# Reading a Helical Binder Against a Phospholipase Strand Surface

The target is a phospholipase from Actinomycetes, possibly a single domain of it.

Target sequence: MADSLVLDIGGDIGALVIHTGPELDSAEIELSPVGFDHQRFHNQVHARHLPDGVRHNAVFPRVHAGEYRVWRDHDTVHGTVRIEGGQVAEYTW

Starting binder sequence: SFLRRVLEFIRKDLGFGEEEARRLIESIIKDEAAYYLLLYAADEEDDEELFRSTIEFLVRYVRSQQ

The predicted pose of the binder on its target:
């Protein structure tokens, strides 16, 4: 099997950046694996000050590869995103 | 400064030479998505485990793009 090198270097771990507008500043965004709606985790949207302007995003720096639901609120799905190992996925709110 | 701390970590803990470590930092800053992870680590600078794991991930990530 050709997957041993990936396991050795954490290839099953990716990251996710969720881009938002300023209206979600300081809001918490919840995720859960598809099929496991009760296994929620979250992170906060922060203003990021770049030379060319302000951006708003929530960063999830260490997430197991897989498909995730992005929650609009506790009961409402906003969408889904796929996270691949060793990659930084991006999702726009 | 935070970037000096990142350079020292890449050099000393991850074992890169200074020139390569500086090139890696430049690559992280130039990749917008990677840069947001770096900024996240900077905002949580007191969390040593988060800092180490995030910088390790970023180094692997930008090297995989080369």

No laboratory measurements stand behind what follows: the structures and the binding effects are all computational predictions.

## Helix 3 beside target L50 and R55

The first mutant carries E32R and E56K. Binder E32, on helix 3, only grazes the target's R55, while E56, on helix 4, has no lasting contact with the target. The E32R + E56K pair is expected to raise affinity for the target, so both swaps enter the working design. R32 now lies against target L50 and forms a salt bridge with target D52, although it also sits near the like-charged R55. The new pairing with D52 probably helps; K56 still touches nothing steadily, and the two swaps are not separated.

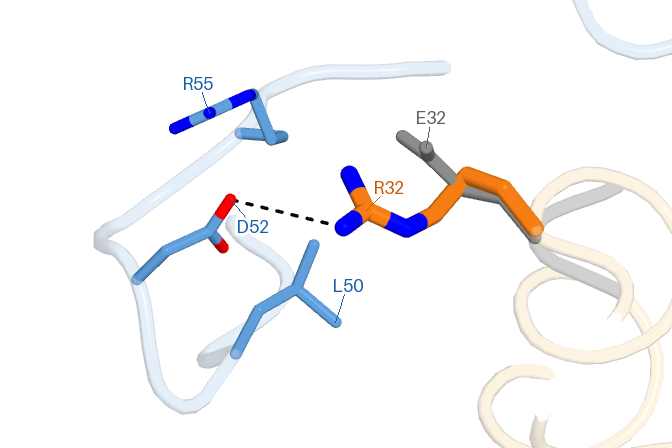
Close-up of E32R, with the old side chain gray, the new one orange, and target residues L50, D52 and R55 blue. In every panel, a dashed line is a polar contact in that particular model; only those that persist from model to model count as bonds in the text.

The next mutant combines R32D, Y40L and S53K. R32 has the contacts just described. Y40, further along helix 3, hydrogen-bonds to target N43 and packs against target V59 and P61. S53, on helix 4, rests on target R62. The predicted effect of R32D + Y40L + S53K on binding, judged against the working design, is a large reduction, and none of the three is kept. D32 loses the salt bridge and merely brushes target L50 and R55. L40 keeps V59 and P61 but not the hydrogen bond, and K53 places a positive charge beside R62. Binder L50 also loses its contact with P61. Both charge changes appear to run against the target's own charges, which may explain much of the drop.

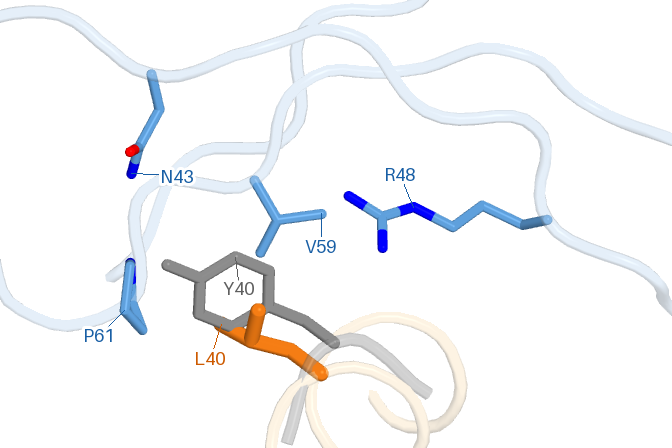
Close-up of Y40L with target residues N43, R48, V59 and P61.

## The strand at target V88 and E90

Here the swaps are A33W and Y61I. A33, on helix 3, packs on target V88 and E90; Y61, on helix 4, packs on target Q87 and V88. In the predictions, variant A33W + Y61I behaves as a severely compromised binder, and the working design stays as it is. The model finds no placement it can trust, so there are no new contacts to interpret. A plausible inference is that tryptophan is too bulky for the place alanine occupies, though Y61I could contribute as well.

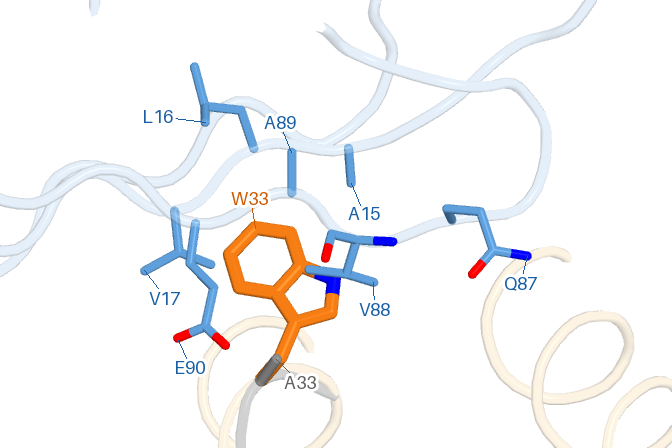
Close-up of A33W, laid onto the earlier design's pose, with target residues A15, L16, V17, Q87, V88, A89 and E90.

## The patch around target V17, L50 and N57

This mutant pairs R32D with Y36E. Y36 is a broad contact at the middle of helix 3, touching target V17, H19, R48, L50, R55 and N57; R32 still bridges to D52. R32D + Y36E is expected to lower affinity for the target by a wide margin, and is set aside. E36 keeps V17, R48 and N57 and gains a hydrogen bond to N57, but leaves H19, L50 and R55. D32 only skims R55, while F57 picks up target Q87. The likely cost is an aromatic side chain traded for a charged one on a partly nonpolar patch, together with the lost D52 salt bridge.

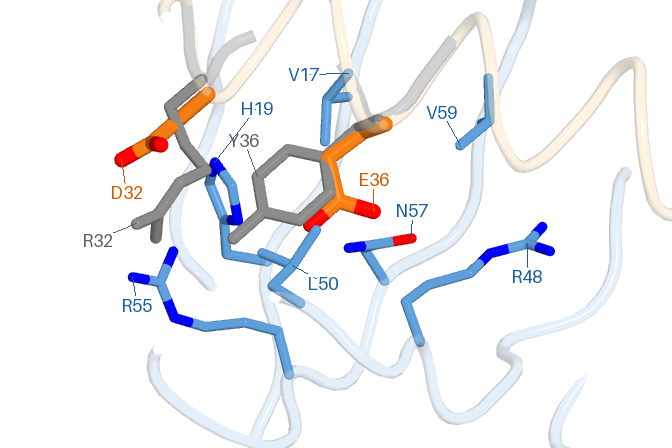
Close-up of Y36E and R32D with target residues V17, H19, R48, L50, R55, N57 and V59.

Y36I and S53D come next, replacing that same broad tyrosine and the serine that rests on target R62. The predicted effect of Y36I + S53D on binding, judged against the working design, is an improvement, and both swaps are carried forward. I36 covers less, keeping V17, L50 and N57, while D53 adds a salt bridge to R62. Nearby, R32 shifts its salt bridge from D52 to E90, Y35 moves from L50 to P51, L39 gains R48 and L37 loses A15. An acid facing R62 is a sensible source of the gain, but the share owed to isoleucine cannot be told apart.

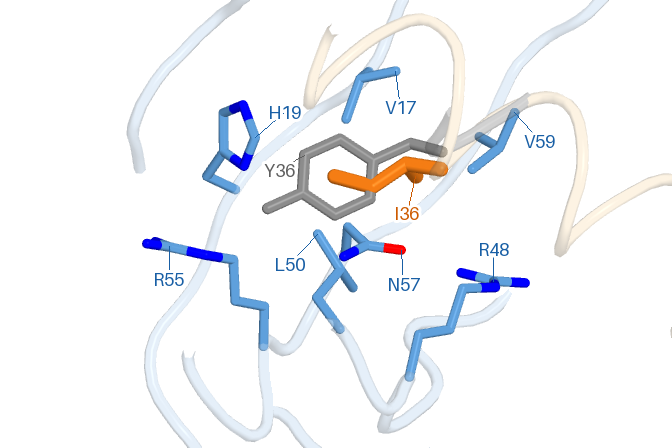
Close-up of Y36I with target residues V17, H19, R48, L50, R55, N57 and V59.

With I36 in place, the next mutant makes I36W and Y40F. I36 touches target V17, L50 and N57; Y40 has its hydrogen bond to N43 and its packing on V59 and P61. In the predictions, variant I36W + Y40F behaves as a compromised binder, so I36 and Y40 stay. W36 spreads over V17, H19, R48, L50 and R55 but leaves N57. F40 keeps V59 and P61 without the hydrogen bond, as expected for a ring with no hydroxyl. R32 also loses its contacts with L50 and E90, and A33 loses E90, while Y35 and L37 gain some packing. The lost polar contacts may outweigh the wider aromatic coverage.

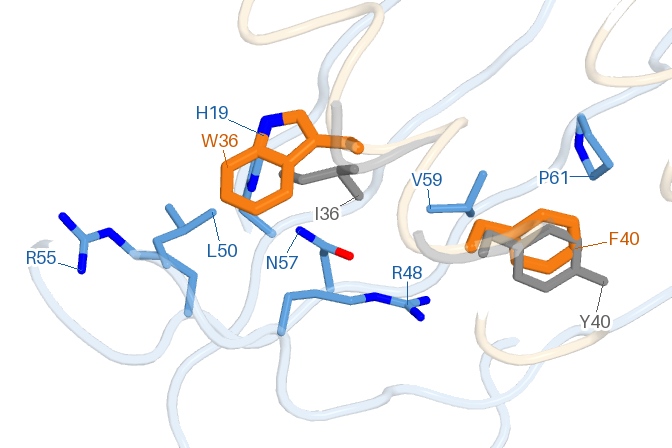
Close-up of I36W and Y40F with target residues H19, R48, L50, R55, N57, V59 and P61.

The next mutant makes three swaps along helix 3: R32H, A33P and L39F. R32 packs on target L50 and bridges to E90, A33 packs on V88 and E90, and L39 packs on R48. R32H + A33P + L39F is expected to lower affinity for the target greatly, and the working design is unchanged. The whole binder shifts. H32 and F39 hold nothing steadily, P33 only grazes H19, R55 and E90, and I36 loses V17 and N57. I29 and A34 make some new contacts in exchange. Proline generally disrupts the middle of a helix, which is a reasonable suspect for the shift.

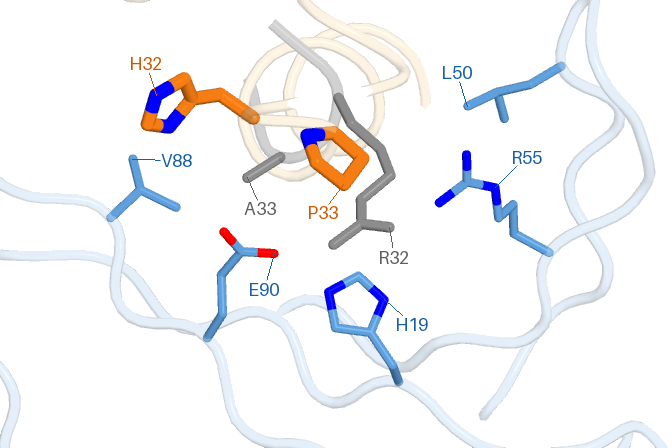
Close-up of A33P and R32H with target residues H19, L50, R55, V88 and E90.

I36Y and L50Q follow. I36 has its three contacts, and binder L50, on helix 4, packs on target P61 and R62. The predicted effect of I36Y + L50Q on binding, judged against the working design, is a reduction, and neither swap is kept. Y36 recovers all six contacts of the original tyrosine, yet Q50 barely meets P61 and loses R62. R32 returns to D52 from E90, Y35 returns to L50 from P51, and F57 loses Q87. Polar glutamine is probably a poorer partner for P61 than leucine, though the pair leaves the role of Y36 open.

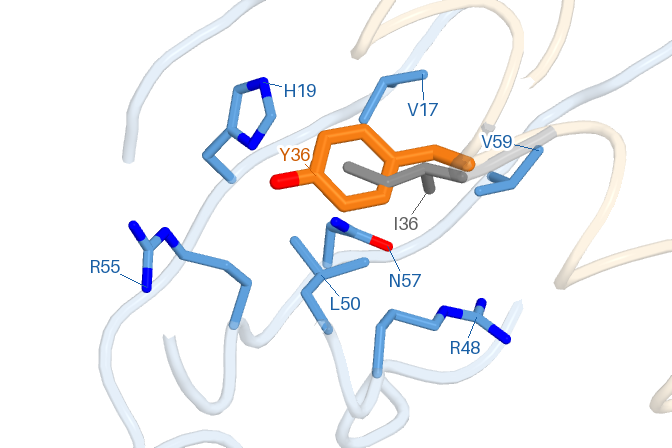
Close-up of I36Y with target residues V17, H19, R48, L50, R55, N57 and V59.

## The side formed by target N43, R48 and P61

This mutant joins Y40L, D43R and L50Q. Y40 holds N43, V59 and P61; D43, near the end of helix 3, forms a salt bridge with target R48; binder L50 packs on P61 and R62. In the predictions, variant Y40L + D43R + L50Q behaves as a badly compromised binder, and all three original residues remain. The pose shifts. L40 reaches only P61, Q50 only R62, and L39 loses R48. R43 now sits near R48, so a matched pair of charges becomes a clash of like ones, a likely contributor.

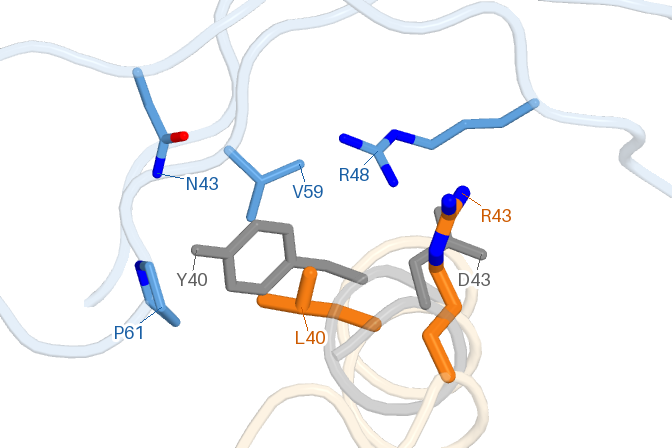
Close-up of Y40L and D43R with target residues N43, R48, V59 and P61.

A related mutant has Y40L, D43A and E45P. Y40 and D43 have the contacts just given, while E45, in the loop after helix 3, has no steady one. Y40L + D43A + E45P is expected to lower affinity for the target sharply, and the working design stands. The binder adopts a different pose, with L40 on target A15 and V88 and A43 on V59 and P61; P45 touches nothing steadily. Losing the tyrosine's hydroxyl and the aspartate's charge together may remove what holds this side in register, although the loop proline could also matter.

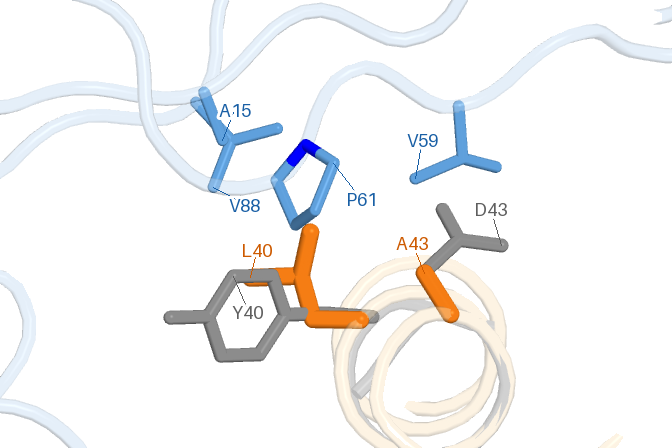
Close-up of Y40L and D43A, with the old binder laid onto the new pose and target residues A15, V59, P61 and V88.

## The charged corner at target R62

L39S and D53V are tried together. L39 packs on target R48, and D53 both packs on R62 and forms a salt bridge with it. The predicted effect of L39S + D53V on binding, judged against the working design, is a large reduction, so L39 and D53 are retained. S39 scarcely reaches R48 and L50. V53 still rests on R62 but has no charge to offer it, which probably accounts for part of the loss. R32 also comes away from target L50, and binder L50 from R62, while L37 gains A15.

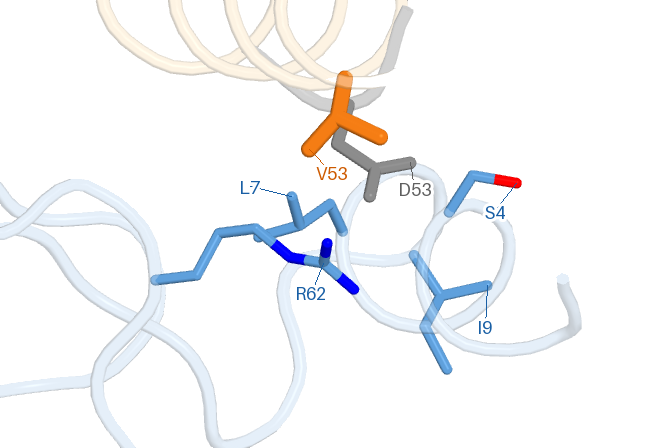
Close-up of D53V with target residues S4, L7, I9 and R62.

The next mutant has R32Y, D47E and D53E. R32 packs on target L50 and bridges to E90, D47 in the loop just brushes R62, and D53 holds R62. In the predictions, variant R32Y + D47E + D53E behaves as a drastically compromised binder, and nothing changes in the working design. No trustworthy placement emerges, so the contacts cannot explain the result. Two of the swaps preserve negative charge, while R32Y removes a positive one, but that does not prove R32Y is the cause.

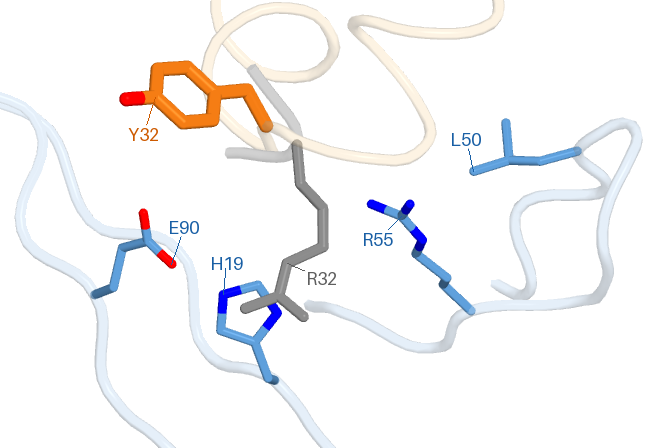
Close-up of R32Y with target residues H19, L50, R55 and E90.

L50R and D53R put two arginines on helix 4, replacing the leucine on P61 and R62 and the aspartate paired with R62. L50R + D53R is expected to lower affinity for the target, and is not adopted. R50 finds no steady contact. R53 still packs on R62, but with like charges close together, a plausible reason for the loss. Y40 also loses its hydrogen bond to N43 and F57 its contact with Q87, while L37 packs more widely.

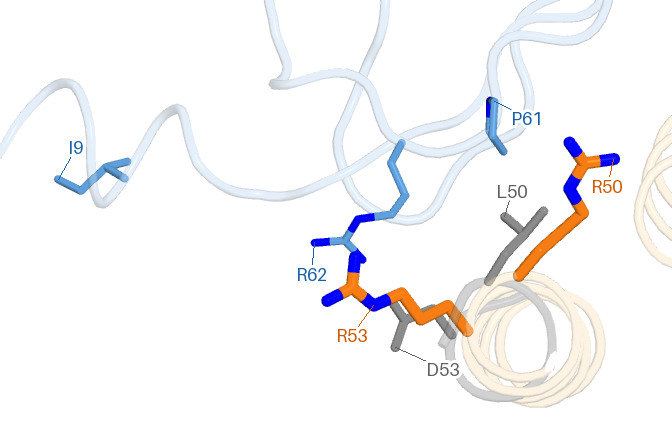
Close-up of D53R and L50R with target residues I9, P61 and R62.

## The end near target G14 and G86

This mutant carries E44H, F57I and R60N. E44 has no steady contact. F57, on helix 4, packs on target I9, G14, A15, G86, Q87 and V88, and R60, one turn on, only grazes I9, G10 and G11. The predicted effect of E44H + F57I + R60N on binding, judged against the working design, is an improvement, and all three swaps join it. I57 makes a smaller contact, with I13 and G14. N60 packs on G86 and hydrogen-bonds to its backbone, S64 gains a hydrogen bond to Q87, and L37 regains A15. In exchange, R32 loses E90, A33 loses V88 and D43 loses its salt bridge with R48. The small polar asparagine seems well suited to the exposed backbone here, but the three swaps are not tested apart, and H44 touches nothing steadily.

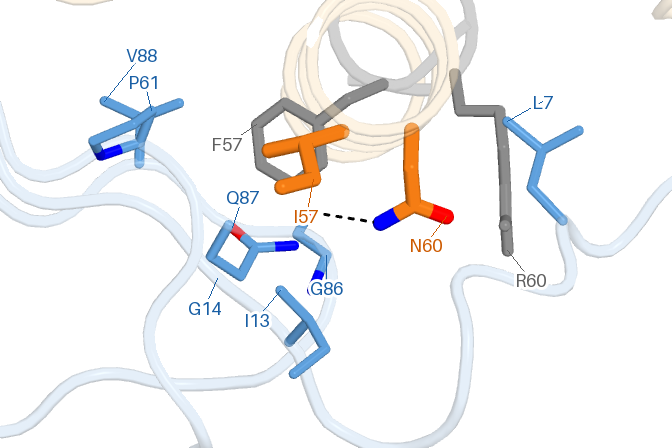
Close-up of F57I and R60N with target residues L7, I13, G14, P61, G86, Q87 and V88.

E49D, V59R and N60D come next. E49 grazes target R62, binder V59 packs on target L7, and N60 holds G86. In the predictions, variant E49D + V59R + N60D behaves as a compromised binder, and the working design keeps E49, V59 and N60. D49 grazes R62 much as before. R59 has no steady contact, and D60 only brushes G10 and G86, without the hydrogen bond. K56 also loses I9, and I57 loses I13. Replacing nonpolar valine with a charged side chain beside L7 is a likely part of the cost.

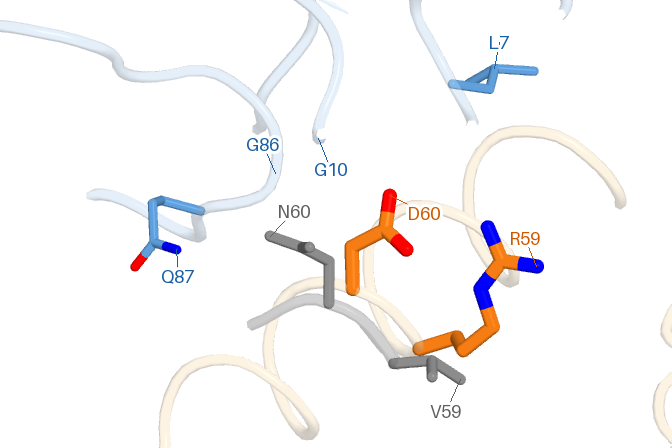
Close-up of N60D and V59R with target residues L7, G10, G86 and Q87.

## Helix 4 between target P61 and Q87

The mutant here has L50W and S64H. Binder L50 packs on target P61 and R62, and S64 hydrogen-bonds to Q87. L50W + S64H is expected to lower affinity for the target markedly, and the working design is left alone. W50 still packs on P61 and R62, while H64 only grazes Q87 and loses the hydrogen bond. There are even gains elsewhere: F16 and V59 pack on target V6, and R63 forms a salt bridge with D3. The contacts do not account for so large a drop.

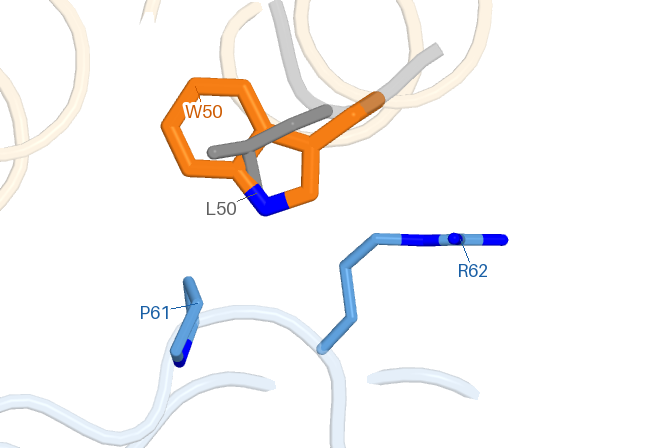
Close-up of L50W with target residues P61 and R62.

The best design is therefore the one carrying E32R, Y36I, E44H, S53D, E56K, F57I and R60N, predicted to bind far better than the start.

Final binder sequence: SFLRRVLEFIRKDLGFGEEEARRLIESIIKDRAAYILLLYAADHEDDEELFRDTIKILVNYVRSQQ

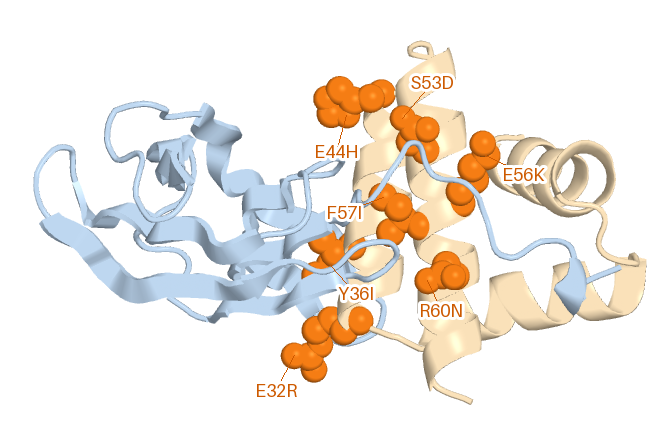
The whole final complex, with the target pale blue, the binder pale orange, and the side chains that differ from the start shown as orange spheres.

## What this target wants from a binder

The predictions favor two helices that place nonpolar side chains on the strands and matched charges around them. On helix 3, position 32 favors arginine, which can pair with target D52 or E90; aspartate, histidine and tyrosine all appear in much weaker mutants, though never alone. Position 33 favors small alanine over tryptophan or proline. Position 36 favors a nonpolar side chain on V17, L50 and N57. Isoleucine is in the best design, but the broader aromatics are not excluded, since each was tested with a second swap.

Y40 looks worth keeping for its combination of ring and hydroxyl: every mutant that replaces it loses the hydrogen bond to N43 and is predicted to be weaker, always with other swaps present. L39 also seems best left alone. At position 43, an acid suits R48 better than arginine does, yet the best design has no steady salt bridge there, so that contact is not essential.

On helix 4, leucine at position 50 suits P61 and R62; glutamine, arginine and tryptophan all come with losses. Position 53 favors aspartate facing R62. Lysine and arginine bring like charge, valine brings none, and even glutamate appears in a failed combination. Further along, valine at 59 suits L7, asparagine at 60 suits the backbone of G86, and serine at 64 suits Q87.

The things to avoid are positive charge beside R62 or R48, proline or bulk at position 33, and charge against L7. More contact is not a reliable guide by itself: the best design has smaller side chains at positions 36 and 57 than the start, and some weaker mutants touch more of the target.